# Nanobody replacements against a DUF6673 domain-containing protein

Target, a DUF6673 domain-containing protein from Oscillospiraceae: MRINGVELPLDLYDLETAGRVQKALCNLSQELGALERKDVDWCESLREQMGAICRFFDTAFGKGTARRLFGRRQNLRSGYDAVNEFFRAFYEIRSRPDML

Starting nanobody, numbered sequentially along its chain: QVQLQESGGGLVQAGGSLRLSCAASGHISGIDAMGWFRQAPGKEREFVGAISLKDGSTSYADSVKDRFTISRDNAKNTVYLEMNNLKPEDTAVYYCAARYFSGNIFKNPGLYAYWGQGTQVTVSS

The predicted pose of the binder on its target:
């Protein structure tokens, strides 16, 4: 798949790739869920959410991926747009007839 | 691409009831959940409630719990928000949203990929 002009190979038949993706999904869900329960200030919440998104991409696709996607100037809208594009492509692959 | 179309908004007296509908069309395969958010004038967009399209479980904001019910018609790809015992504080534009994300985090608007245009609900005192 391609996000923000970055090619992100996603081969879910490769067991190592599937394992990284599953770990990344679990971590993102846990981190964002924990933030929903925290009483933190507005700015800290934005930073922690962006951090969770960056860790998601680095876990799924390798160290440095989030820097390639978002650069130095991180924007939470861009972060969530990338996450939503990943999930759209991920579920499209998972819905193929030849996928078990 | 998924298109969401809300309907059923309008003017209602306090204590009244209203049912909103959200019809989904396009590439709806893989949508994991649909939800309702609202935005009153001068306020931030807030979560109202959501339904999982996988197991039918629901989640509601505390302010609407016991008054609002979300249901789904699988045959029509439509989600409903039944609003009972309406209060002036419920006055807002109500937005339907859809997501692919499969976690139990329903309240985070960033995880919703698609949004409707909104429908106005006005509750007079």
């Amino acid at each position: 798949m391609r996000i923000n002009g970055v090619e992100l190979p996603l081969d879910l038949y490769d067991l190592e790739t599937a394992g990284r993706v599953q770990k990344a999904l679990c971590n993102l869900s846990q981190e964002l869920g924990a933030l929903e329960r925290k009483d933190v200030d507005w700015c800290e919440s934005l930073r922690e959410q962006m951090g969770a998104i960056c860790r998601f991409f680095d876990t799924a696709f390798g160290k440095g991926t989030a820097r390639r996607l978002f650069g130095r100037r991180q924007n939470l809208r861009s972060g969530y747009d990338a996450v939503n594009e990943f999930f759209r492509a991920f579920y499209e692959i998972r819905s193929r007839p030849d996928m078990l | 691409q998924v298109q969401l179309q809300e309907s059923g908004g309008g003017l209602v007296q306090a204590g009244g009831s209203l049912r909103l509908s959200c019809a989904a069309s396009g590439h709806i395969s893989g949508i994991d959940a649909m939800g309702w958010f609202r935005q009153a004038p001068g306020k931030e967009r807030e979560f109202v409630g959501a339904i999982s399209l996988k197991d039918g479980s629901t989640s509601y904001a505390d302010s609407v719990k016991d008054r609002f019910t979300i249901s789904r018609d699988n045959a029509k790809n439509t989600v409903y928000l039944e609003m009972n015992n309406l209060k002036p504080e419920d006055t807002a534009v109500y937005y339907c949203a859809a997501r692919y994300f499969s976690g139990n985090i329903f309240k985070n608007p960033g995880l919703y990929a698609y949004w409707g245009q909104g429908t106005q609900v006005t509750v007079s005192s």

Every structure and binding outcome here is computed, not measured.

## Y100F

Y100F, in the binder's CDR3 loop, is predicted to weaken binding. Tyr100 rests against the target's Phe87 and Arg88. Phe100 instead meets target Tyr91, with a backbone hydrogen bond, while binder Asn108 gains a hydrogen bond to target Gln49. These gains apparently do not repay the lost packing.

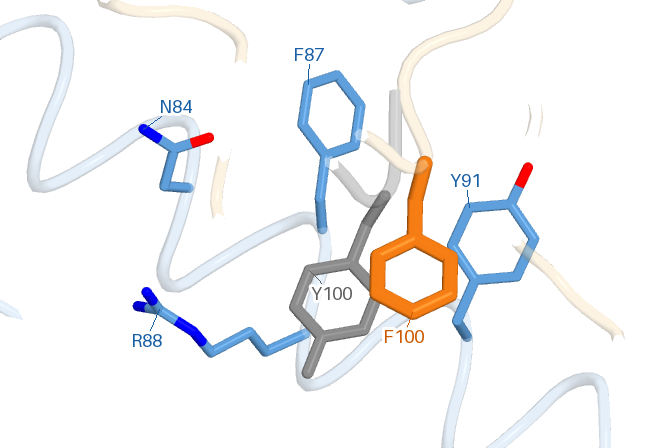
Y100F near target Phe87, Arg88 and Tyr91, with the old side chain gray, the new one orange and target residues blue. The close-ups each come from a single predicted structure, whose polar contacts are dashed; the text counts only contacts that most of the models share.

## L111H

L111H is predicted to destabilize the complex severely. Leu111 in CDR3 lies against target Leu32 and Tyr80, whereas the histidine variant cannot be placed reliably. A rigid, polar ring may fit this spot poorly.

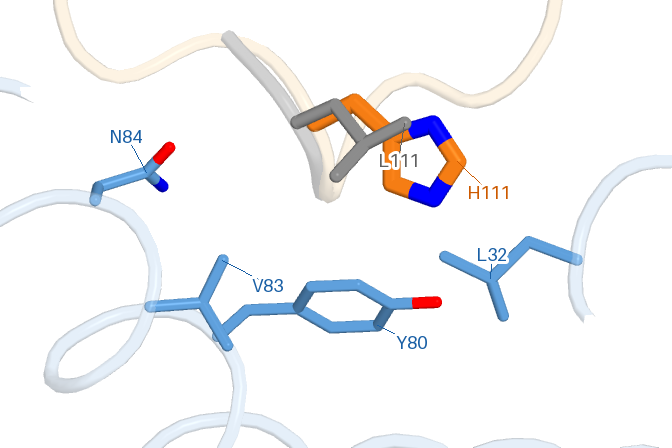
L111H overlaid on the earlier pose, near target Leu32 and Tyr80.

## S29L + Y100K + L111P

Together, S29L + Y100K + L111P are predicted to weaken binding greatly, leaving no dependable binding mode. The binder's Ser29, in CDR1, only grazes target Ser95. Lysine at 100 could repel target Arg88, and proline at 111 could distort CDR3, but their effects cannot be separated.

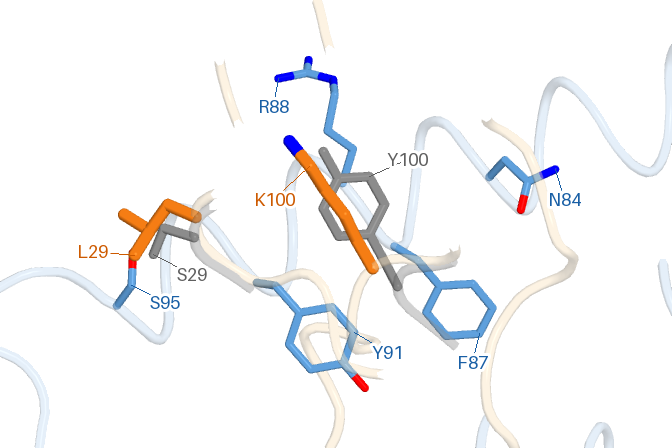
S29L and Y100K overlaid on the earlier pose, near target Phe87, Arg88 and Ser95.

## F101M

F101M in CDR3 is predicted to strengthen binding. Phe101 touches the target's Ser29 and Phe87; Met101 keeps both and adds Leu28 and Leu32, perhaps because its flexible chain follows this hydrophobic surface more closely. Hydrogen bonds also appear from binder His27, Asn108 and the Ser102 backbone to target Ser95, Gln49 and Ser29, respectively. This becomes the working design.

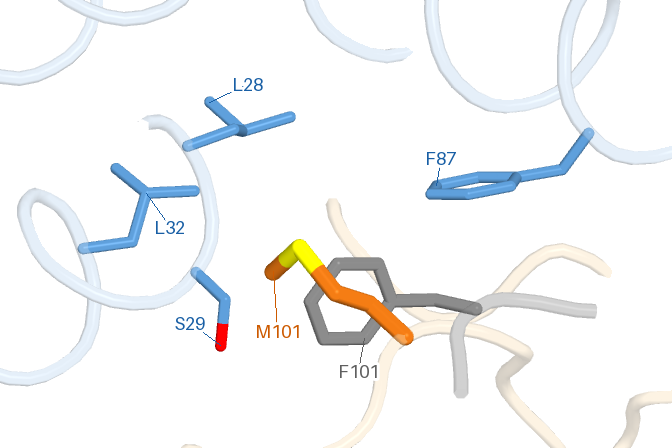
F101M beside target Leu28, Ser29, Leu32 and Phe87.

## G30T + Y100L + M101F

With G30T + Y100L + M101F, predicted binding is essentially unchanged. Thr30 in CDR1 presses on target Tyr91, which glycine hardly reached. Leu100 retains the target contacts Tyr100 now makes, with Phe87, Arg88 and Tyr91, and Phe101 trades target Leu32 for Leu25. The three hydrogen bonds that came with Met101 disappear, so gains and losses may cancel. The working design stays as it is.

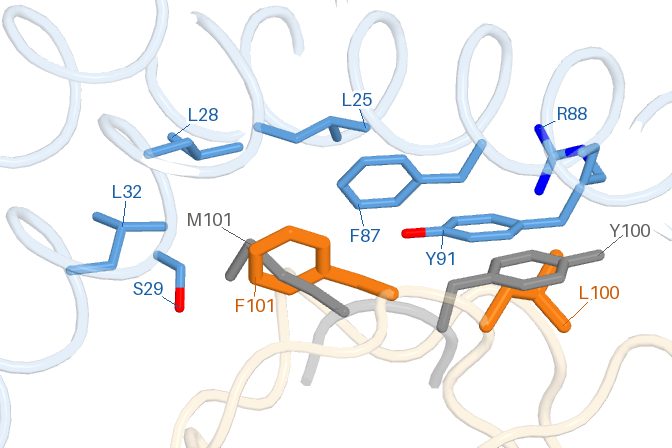
M101F and Y100L among target Leu25, Leu28, Leu32, Phe87, Arg88 and Tyr91.

## Y100A

A large destabilization of the complex is predicted for Y100A. Tyr100 spans target Phe87, Arg88 and Tyr91, and with alanine the binder's placement becomes uncertain. A methyl group is probably too small to cover this patch.

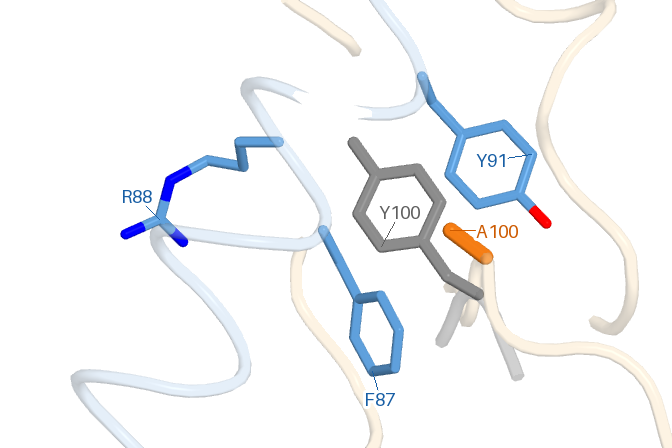
Y100A facing target Phe87, Arg88 and Tyr91.

## I105N + N108A + A113H

I105N + N108A + A113H, all in CDR3, are predicted to weaken binding sharply. In the working design, Ile105 covers target Ser29, Leu32 and Gly33, Asn108 hydrogen-bonds to target Gln49 and Tyr80, and Ala113 sits against target Asn84 with a backbone bond to Arg88. No credible pose remains. Lost packing, lost hydrogen bonds or crowding could each contribute.

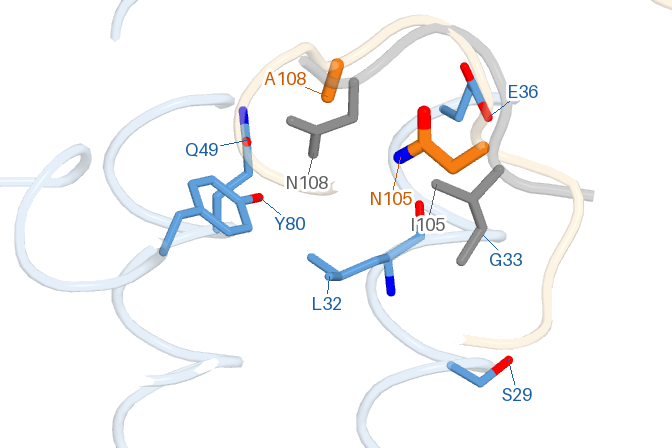
I105N and N108A overlaid on the earlier pose, near target Leu32, Gln49 and Tyr80.

## I105H

I105H is predicted to destabilize the complex. His105 keeps isoleucine's contacts with target Ser29, Leu32 and Gly33 and adds Glu36, including a backbone hydrogen bond. The contacts alone do not explain the decline.

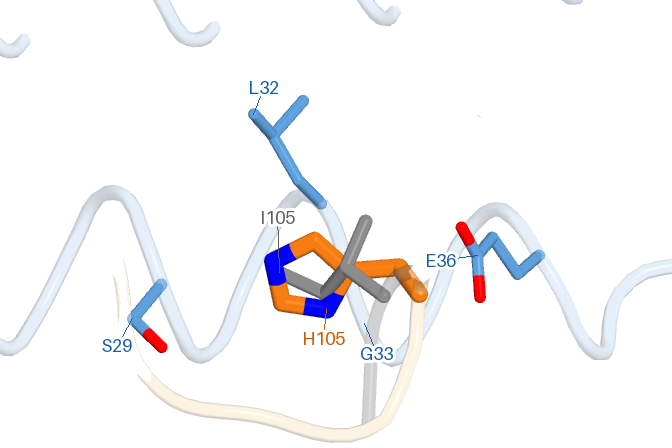
I105H beside target Ser29, Leu32, Gly33 and Glu36.

## Y100E + S102D + Y114F

The combination Y100E + S102D + Y114F is predicted to weaken binding greatly and yields no trustworthy arrangement. It alters three CDR3 contacts: Tyr100 on its patch, Ser102 bonded through its backbone to target Ser29, and Tyr114 against target Arg88. Two new carboxylates may be costly to bury, even with that arginine nearby.

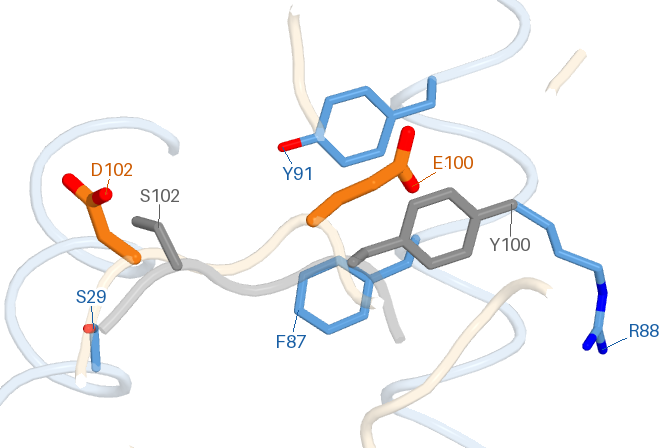
Y100E and S102D near target Ser29, Phe87, Arg88 and Tyr91.

## Y100Q + Y112S + Y114D

Y100Q + Y112S + Y114D are predicted to destabilize the complex markedly, and the binder's position is unresolved. Of these CDR3 tyrosines, Tyr112 only brushes target Asn84, but Tyr100 and Tyr114 both lean on target Arg88. Smaller polar groups probably cannot replace that broad contact, though no one replacement can be blamed.

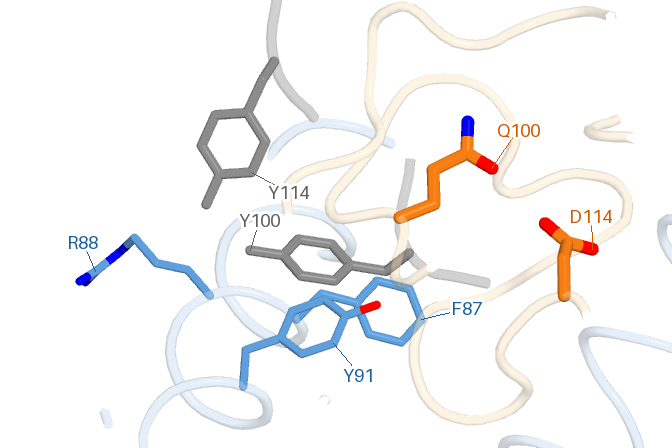
Y100Q and Y114D near target Phe87, Arg88 and Tyr91.

## S29I

Changing the binder's CDR1 with S29I is predicted to weaken binding. Serine skims target Tyr91, and isoleucine makes only marginal contact with Tyr91 and Ser95. Meanwhile, binder Ile105 loses the target's Ser29, suggesting that the added bulk shifts the fit for little return.

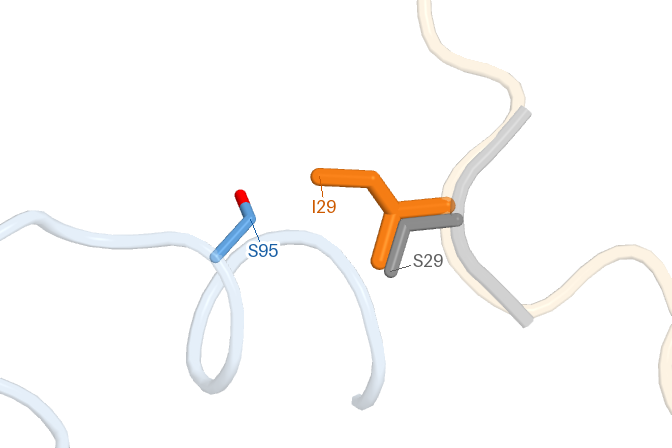
Binder replacement S29I near target Ser95.

## L111Y

For L111Y, the prediction is much weaker binding. Leucine's fit against target Leu32 and Tyr80 gives way to an uncertain pose. As with histidine, a ring may be too bulky or rigid here.

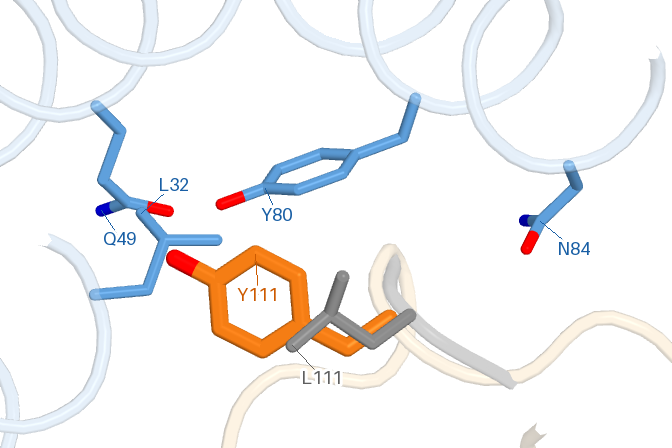
L111Y overlaid on the earlier pose, near target Leu32 and Tyr80.

## S102H + A113F + Y114W

S102H + A113F + Y114W are predicted to destabilize the complex heavily, with no reliable docking. All three enlarge residues already in contact with the target: Ser102 at Ser29, Ala113 at Asn84 and Arg88, and Tyr114 at Arg88. Crowding is plausible, though its source is unclear.

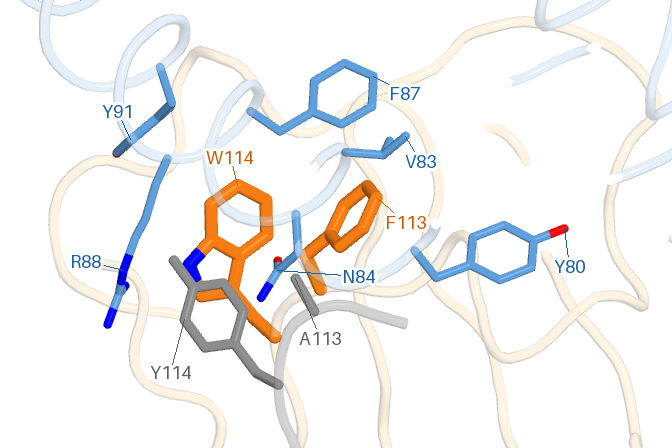
A113F and Y114W near target Asn84, Phe87 and Arg88.

## Y112Q

Y112Q is predicted to weaken binding. Tyrosine and glutamine alike scarcely reach target Asn84, but binder Ile105 loses contact with the target's Ser29. The effect may be indirect, with the ring helping to hold CDR3 in shape.

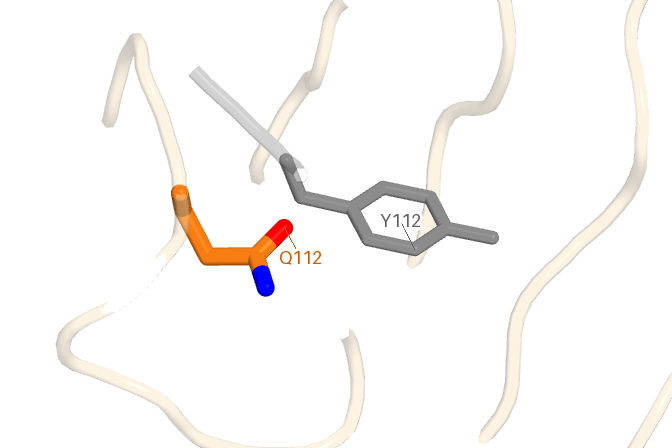
Y112Q, with no target residue close enough to be drawn.

## I105R + G110M + L111Q

I105R + G110M + L111Q, all in CDR3, are predicted to stabilize the complex. Arg105 gives up isoleucine's packing at target Ser29, Leu32 and Gly33. It instead forms a salt bridge and a backbone hydrogen bond with Glu36, bonds to the Leu32 backbone and touches Gln49. Met110 keeps glycine's backbone bond to target Asn84 and adds a side chain against Leu76, Arg77 and Tyr80. Gln111 retains target Tyr80 but loses Leu32.

Nearby, binder Ser102 gains a hydrogen bond to target Ser29, and the Asn104 backbone gains one to target Glu36. Met101 leaves target Leu28, Ser29 and Leu32 and picks up Tyr80. Charge pairing and wider packing plausibly help, but no replacement is tested alone. All three enter the working design.

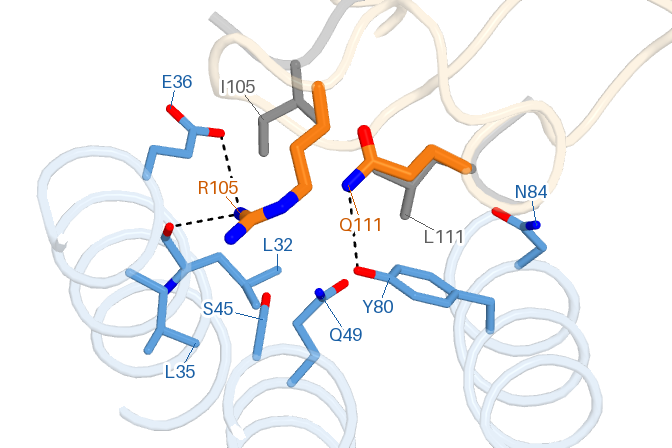
I105R and L111Q near target Leu32, Glu36, Gln49 and Tyr80, with the old binder overlaid on the new pose.

## M101F

On this background, M101F is predicted to strengthen binding. Met101 touches target Tyr80, Val83 and Phe87; Phe101 keeps all three and regains Leu32. Methionine was favored earlier, but the position now faces a more aromatic surface, which a ring may fill better. Phe101 is carried forward.

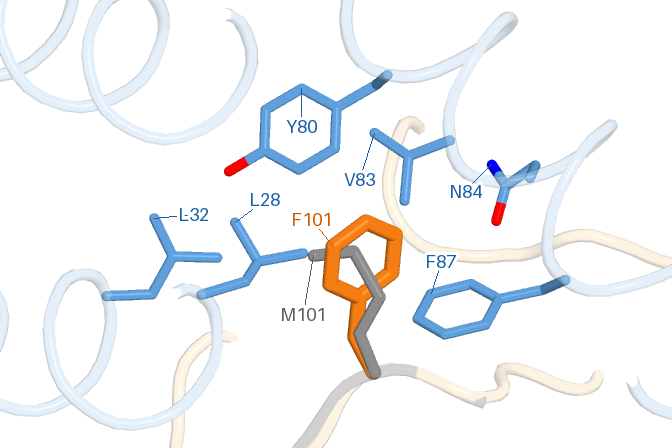
M101F among target Leu32, Tyr80, Val83 and Phe87.

## The final design

The best design carries I105R + G110M + L111Q, with position 101 back at its original phenylalanine. It is predicted to bind far more strongly than the start, through a confidently modelled interface.

Final sequence: QVQLQESGGGLVQAGGSLRLSCAASGHISGIDAMGWFRQAPGKEREFVGAISLKDGSTSYADSVKDRFTISRDNAKNTVYLEMNNLKPEDTAVYYCAARYFSGNRFKNPMQYAYWGQGTQVTVSS

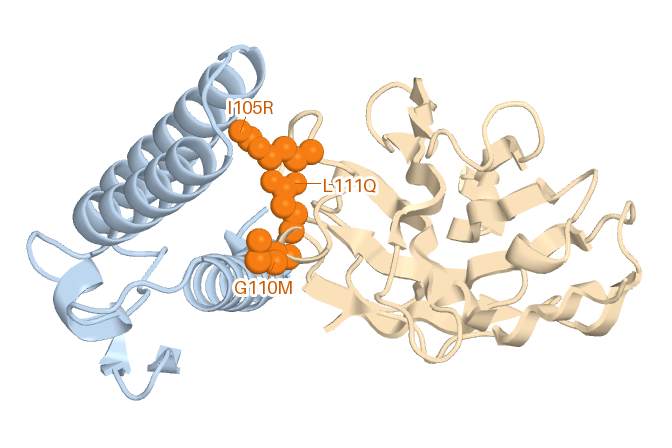
The final complex, with the target pale blue, the binder pale orange and side chains that differ from the start as orange spheres.

## What this target wants

The predictions favor a CDR3 spread across the target's helices, with a hydrophobic center and polar contacts around it. Binder position 100 needs a sizeable side chain against target Phe87, Arg88 and Tyr91. Tyrosine does better than phenylalanine and far better than alanine, while leucine is tolerated in one combination. Position 101 needs a hydrophobic group suited to its neighbors, finally phenylalanine against target Leu32, Tyr80, Val83 and Phe87.

Favored as a set are a positive Arg105 at target Glu36, a long nonpolar Met110 along target Leu76, Arg77 and Tyr80, and a flexible Gln111 at Tyr80. Binder His27, Ser102, Asn104 and Ala113 supply hydrogen bonds, and Tyr114 adds packing at target Arg88.

In the backgrounds tried, the predictions disfavor histidine or tyrosine at binder position 111, histidine at 105, isoleucine at 29 and glutamine at 112. Charged or polar replacements at 100, and bulky ones at 102, 113 and 114, also fare poorly, though only combinations test them.